User: Which surface of the outer-membrane lipoprotein LolB from Acidovorax does this 66-residue minibinder cover?

Target: MTPAHATEHGKRSSAQQRRTLLAAGTAGLLGLGLFGCTSASLVAKPERPYWSGRLALQIEEESAQSFSALFELEGSEDQGELILLSPLGNTLGKFKWSAFGATLQTGQQQQASHSLDALLTQVTGEAIPIKAIFDWLRGIETNAAGWVADLSALSQGRITAQRSDPKPKAILRIAFSH

Starting binder: PDFREFLSREEMREELEKFQEMFFFMYLQFLVKNGSKGKGKNEEELRQLRRMFFQFQRLFQEILQQ

Expert: It covers a stretch of beta strands, with neighbouring loops and a short helical segment. The binder's first helix lies across target Leu88, Leu92, Thr106 and Val123, while its second meets target Glu61, Ser66 and Phe67. Structures and binding effects here are computational predictions, with no experimental measurements behind them. Each design is compared with the template, the best design so far.

User: How would binding shift if the binder took on L28I and S36E?

Expert: It would likely weaken sharply. In the first helix, binder Leu28 rests against target Leu92, Thr106 and Val123, while binder Ser36 only grazes target Gln110 and Gln111. No reliable bound arrangement emerges. Isoleucine branches closer to the backbone than leucine and may fit poorly, though the two mutations cannot be separated.

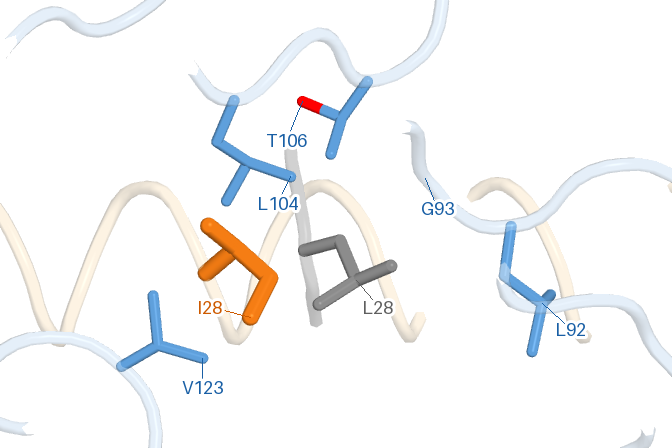
L28I, with the old side chain in gray, the new one in orange and target Leu92, Thr106 and Val123 in blue. Dashes in these pictures mark polar contacts in a single prediction; the description keeps to bonds found in a majority of the models.

User: Is binding preserved, improved or reduced following L28I and S36Y?

Expert: Greatly reduced, by prediction, and again the binder's placement is uncertain. Glutamate and tyrosine give the same result at peripheral binder position 36, which casts suspicion on the shared loss of Leu28.

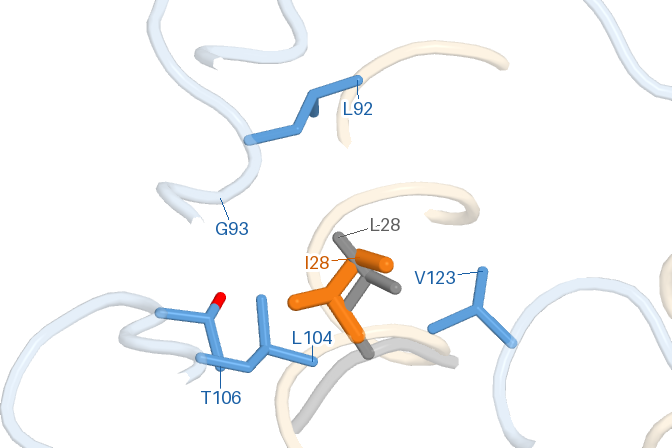
L28I laid onto the template's pose, near target Leu92, Thr106 and Val123.

User: Does a design with G35A, R50Q and R51N outperform the template?

Expert: No, it is predicted to fall far short, with no dependable binding geometry. In the second helix, binder Arg50 hydrogen-bonds to the backbone of target Gln122, and binder Arg51 forms a salt bridge with target Glu61. Shorter, neutral amides give up both reach and charge. Binder Gly35 makes little contact, but its replacement could also contribute.

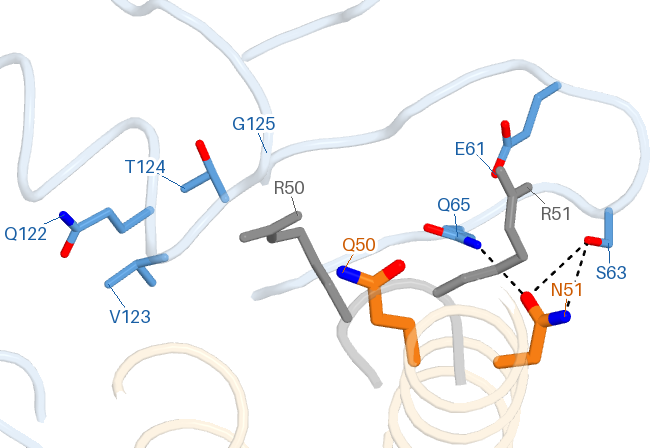
R50Q and R51N near target Glu61, Gln122 and Thr124.

User: Do F24T and F25I weaken or strengthen the binder's grip?

Expert: They are predicted to strengthen it, and this design becomes the template. In the first helix, binder Thr24 keeps target Phe67 and Leu92 but leaves Ala69; binder Ile25 keeps target Leu92 but leaves Thr106 and Gly107. In the second, binder Gln55 and Gln57 gain target Ser63 and Phe67 respectively, while binder Phe54 loses target Ile59. Removing the bulky rings may let both helices settle better.

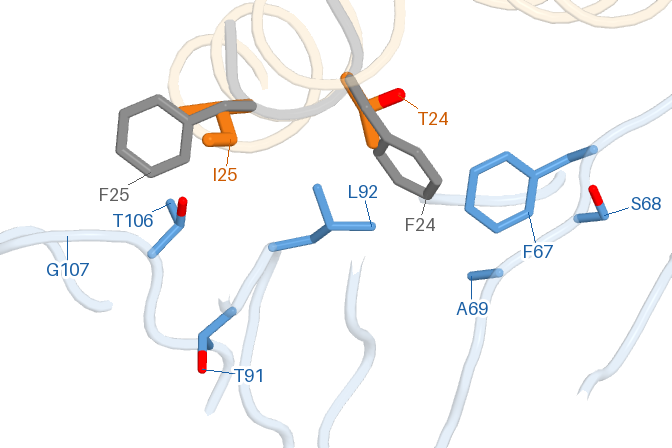
F24T and F25I near target Phe67, Ala69, Leu92 and Thr106.

User: What do G35A and F54W do to affinity?

Expert: They lower predicted affinity steeply. Binder Ala35 now leans on target Gln111, and binder Trp54 meets the same target residues as the phenylalanine: Leu57, Gln65, Ser66, Phe67 and Thr124. Binder Gln55 loses target Ser63. That hardly explains so large a drop, although the bigger ring may be an awkward fit.

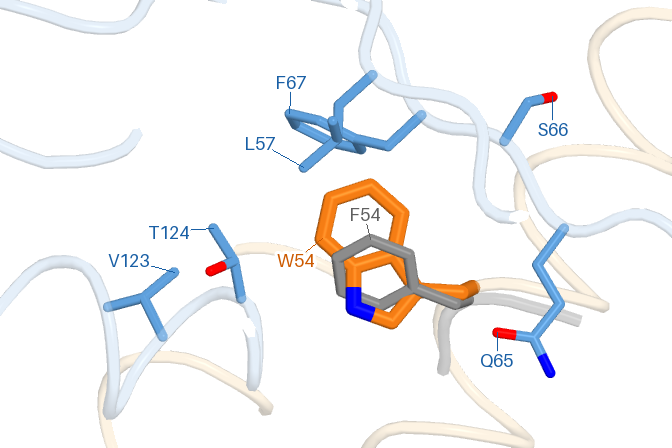
F54W among target Leu57, Gln65, Phe67 and Thr124.

User: What are E17L, V32I and R51K likely to do to binding?

Expert: Likely enhance it, and all three pass into the template. Binder Leu17, in the first helix, reaches target Pro87 as well as Leu88, a nonpolar loop patch that plausibly suits leucine better than glutamate. Binder Ile32 keeps valine's target partners, Leu104, Thr106 and Gln109 to Gln111, and binder Lys51 retains the salt bridge to target Glu61. Binder Gln29 gains target Gln109, and binder Gln55 now hydrogen-bonds to target Ser63. No single mutation can take the credit.

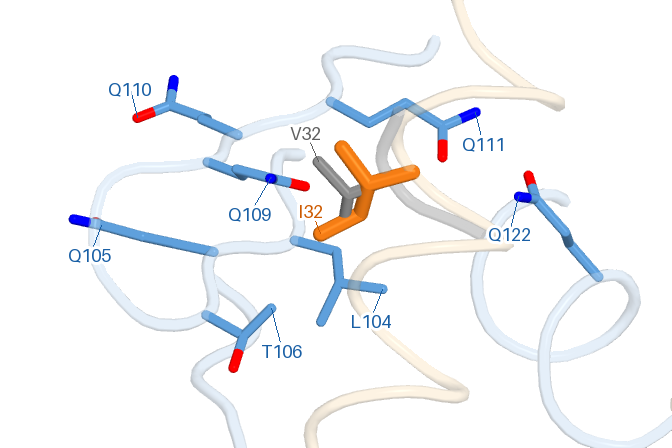
V32I near target Leu104, Thr106 and Gln109 to Gln111.

User: How would binding shift with I32M, R50M and F53I?

Expert: It would probably weaken greatly, and no clear docking position emerges. Methionine is more flexible than binder Ile32 and cannot reproduce the side-chain hydrogen bonding of binder Arg50, which engages target Gln122. F53I removes a second-helix ring from target Phe67. Any of these could matter.

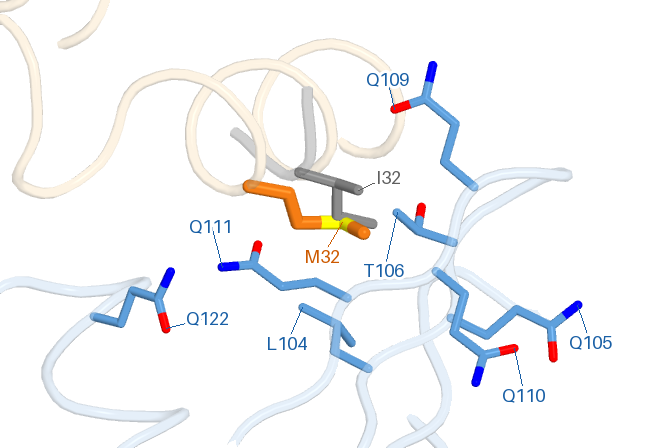
I32M near target Leu104, Thr106 and Gln111.

User: Is binding preserved, improved or reduced after E21S and F54H?

Expert: The prediction is much reduced binding. Binder Glu21, in the first helix, hydrogen-bonds to target Ser86 and Asn90; the shorter serine reaches only Ser86. Binder His54 adds hydrogen bonds to the target backbone at Ser66 and Thr124 but loses target Leu57. Binder Thr24, Leu31 and Arg58 also shed contacts. The new polar bonds apparently cannot repay these losses.

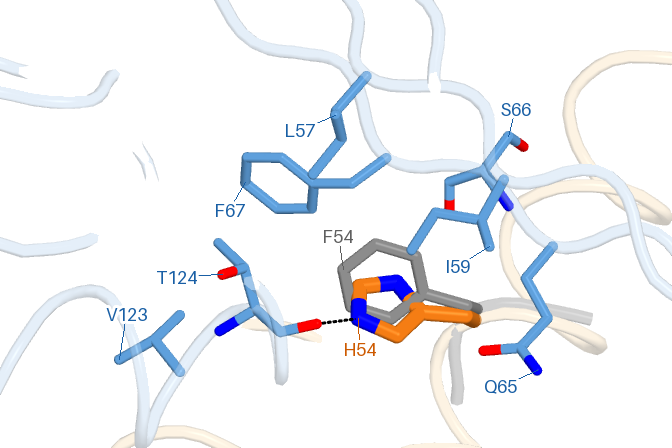
F54H near target Leu57, Ser66, Phe67 and Thr124.

User: Would I25Y, L28Q and F54G together outperform the template?

Expert: No, predicted binding is far poorer, and the new contacts cannot be trusted. Glycine removes the binder's Phe54 ring and may loosen the helix. Binder Gln28 brings a polar group to target Leu92 and Val123, while binder Tyr25 restores bulk beside that same leucine.

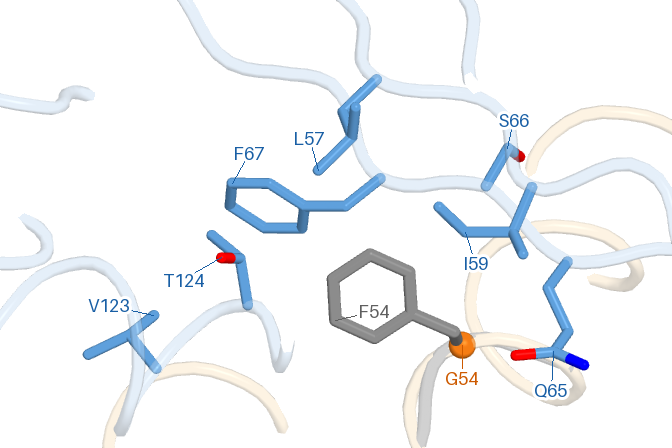
F54G laid onto the template's pose, near target Leu57, Phe67 and Thr124.

User: Do E21V, I32R and F54I loosen or tighten the grip?

Expert: They are expected to loosen it severely, leaving no convincing complex. Valine cannot make binder Glu21's side-chain hydrogen bonds, arginine puts a long charged group where binder Ile32 meets target Leu104, and isoleucine lacks binder Phe54's flat ring. Each is a plausible cost.

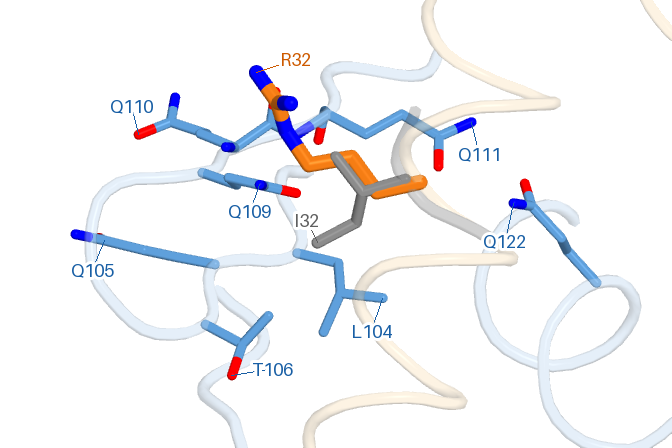
I32R laid onto the template's pose, near target Leu104, Thr106 and Gln111.

User: What do S8K, Q29L and R58G do to affinity?

Expert: Nothing meaningful; predicted affinity holds steady and the template stays. Binder position 8 is in a loop with no lasting target contact, and binder Leu29 touches target Thr106 and Gln109 as glutamine does. R58G gives up second-helix packing against target Ala64, Gln65 and Ser66, and binder Gln61 loses its hydrogen bond to that serine. These contacts seem dispensable.

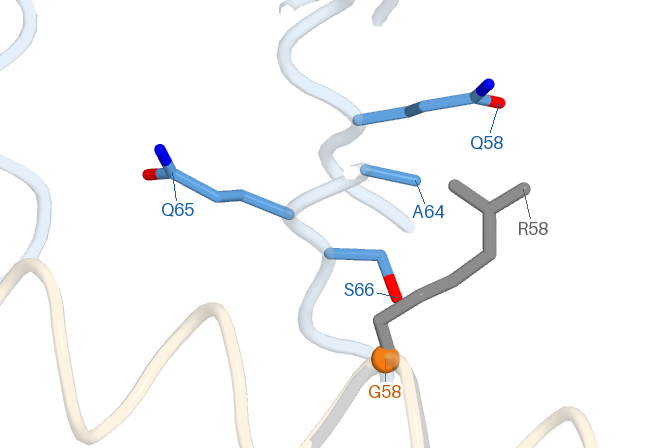
R58G near target Ala64, Gln65 and Ser66.

User: What are G35S and R58G likely to do?

Expert: Likely nothing to binding, so neither is kept. Binder Ser35 makes fuller contact with target Gln111, binder Gly58 only brushes target Ser66, and binder Ile32 loses target Thr106. Again the arginine appears to contribute little.

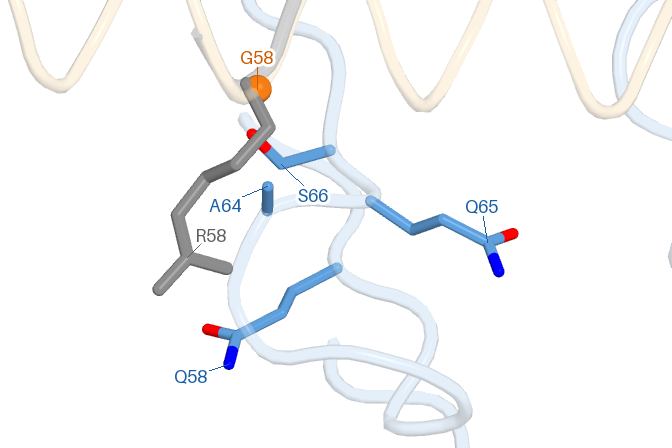
R58G beside target Gln58, Ala64, Gln65 and Ser66.

User: How would binding shift with L28I and F53A?

Expert: It would likely weaken. Binder Ile28 keeps target Leu92 and Thr106 but trades Val123 for Leu104, and binder Ala53 no longer reaches target Phe67. Binder Ile32, Phe54 and Gln55 lose target Thr106, Leu57 and Gln65 respectively. This fits a preference for leucine at binder position 28, though the missing ring could also be responsible.

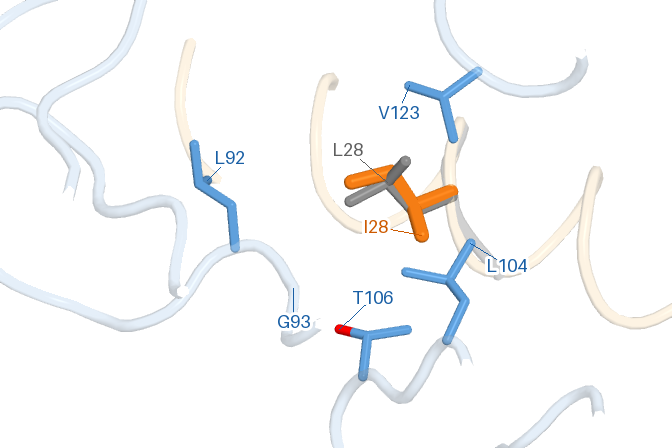
L28I among target Leu92, Leu104, Thr106 and Val123.

User: Is binding preserved, improved or reduced following L7Y, G35S and R58G?

Expert: Preserved, according to the prediction, and the template is unchanged. Neither leucine nor tyrosine at binder loop position 7 holds on to the target. Binder Ser35 hydrogen-bonds to target Gln111, while binder Gly58 merely skims target Ala64 and Ser66. An extra hydrogen bond at the rim need not bring a net gain.

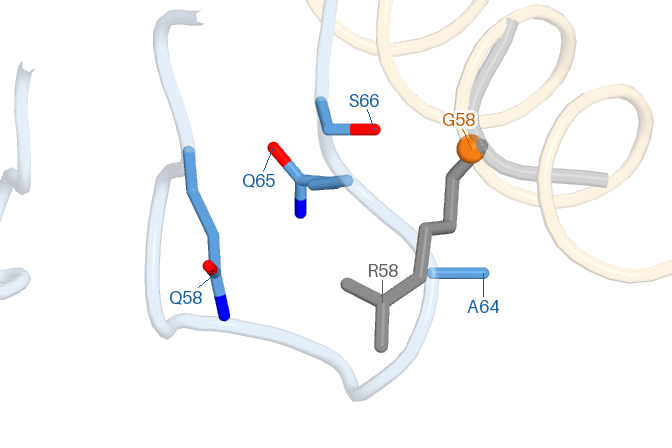
R58G with target Ala64, Gln65 and Ser66.

User: Does the design with I25V and L31P outperform the template?

Expert: No, it is predicted to do far worse and has no well-defined bound position. Binder Leu31 nestles against target Gln122 and Val123, and its backbone hydrogen-bonds to that glutamine. Proline lacks the backbone NH a helix relies on and probably distorts this segment. Trimming binder Ile25 beside target Leu92 looks milder, but is not tested alone.

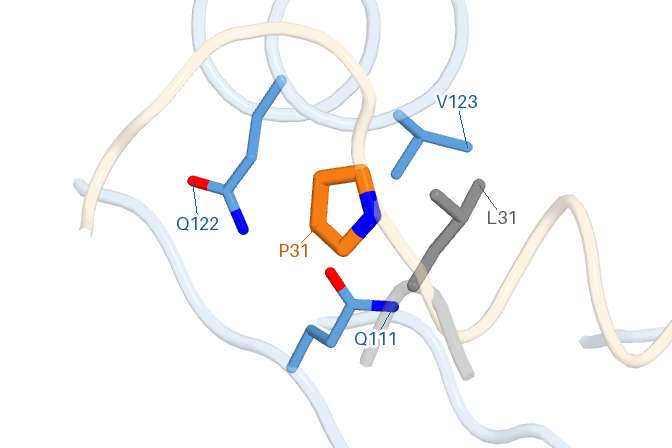
L31P near target Gln111, Gln122 and Val123.

User: Do R9D, F23E and Q29L weaken or strengthen the grip?

Expert: They weaken the predicted grip drastically, with no reliable placement. The contacts do not explain it: binder Arg9 and Phe23 have no regular target partner, and Q29L is tolerated in an earlier design. The new negative charges may destabilize the binder's own fold.

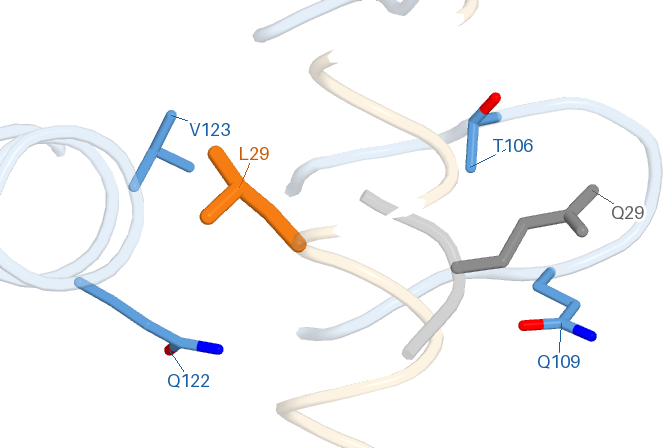
Q29L laid onto the template's pose, near target Thr106 and Gln109.

User: What do F54E and Q55Y do to affinity?

Expert: They lower computed affinity greatly and leave the complex uncertain. Replacing binder Phe54 with glutamate would press a charge against nonpolar target Leu57 and Phe67, which is probably costly. Tyrosine may also disrupt the hydrogen bond between binder Gln55 and target Ser63.

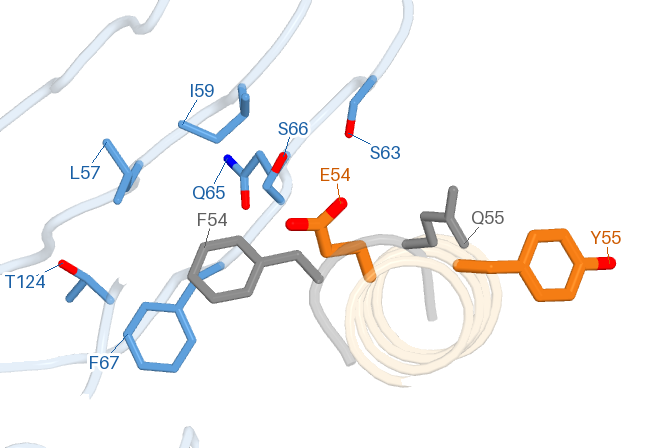
F54E and Q55Y near target Leu57, Ser63, Gln65 and Phe67.

User: What are E21Q, I25V and F53W likely to do to binding?

Expert: Likely diminish it a great deal, although the contacts change little. Binder Gln21 still hydrogen-bonds to target Ser86 and Asn90 and also touches Leu92. Binder Val25 keeps target Leu92, and binder Trp53 keeps target Phe67. Elsewhere, binder Thr24 and Gln55 lose target Phe67 and Gln65 respectively. The lost charge or larger ring may matter, but the cause is unclear.

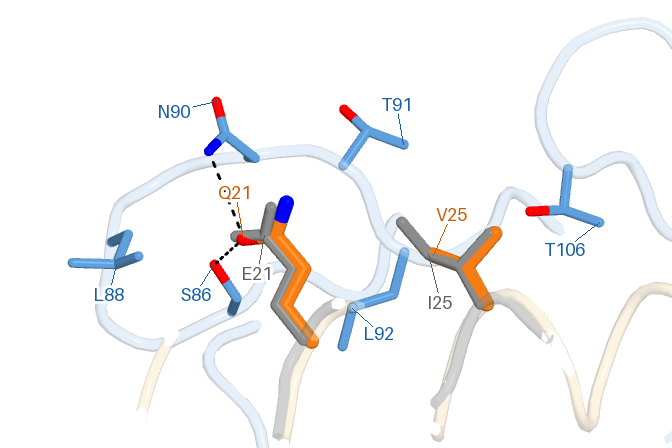
E21Q and I25V near target Ser86, Asn90 and Leu92.

User: Which design is best overall?

Expert: The one carrying E17L, F24T, F25I, V32I and R51K. It is predicted to bind far better than the start, with a confidently modelled interface.

Final binder: PDFREFLSREEMREELLKFQEMFTIMYLQFLIKNGSKGKGKNEEELRQLRKMFFQFQRLFQEILQQ

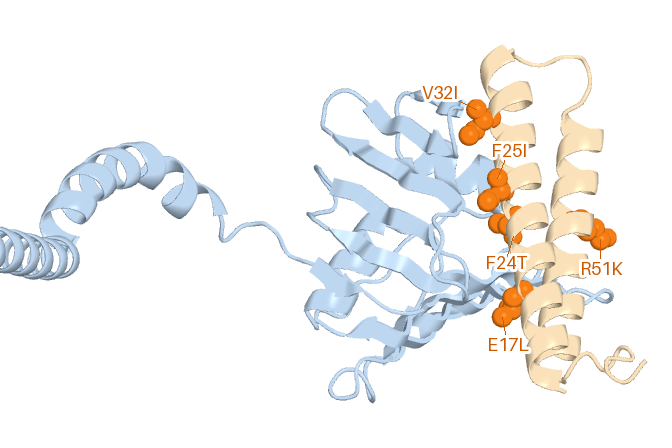
The whole final complex, with the target in pale blue, the binder in pale orange and side chains that differ from the start as orange spheres.

User: What does this target want from a binder?

Expert: The predictions favor a nonpolar face made of binder Leu28, Leu31 and Ile32 over target Leu92, Leu104 and Val123, with binder Phe53 and Phe54 against target Phe67. They favor the smaller threonine and isoleucine pair at binder positions 24 and 25, and the best design sets binder Leu17 against target Pro87 and Leu88. Around these, it keeps polar links: binder Glu21 to target Ser86 and Asn90, binder Arg50 to target Gln122, a positive charge at binder position 51 to target Glu61, and binder Gln55 to target Ser63.

Binder positions 7, 8, 29 and 58 appear tolerant, as does serine at 35. The predictions argue against replacing binder Leu28 or Phe54, putting proline in the first helix, adding charge to the nonpolar face, or assuming that residues away from the target are free to change. Because every design combines mutations, these preferences at individual positions remain inferences.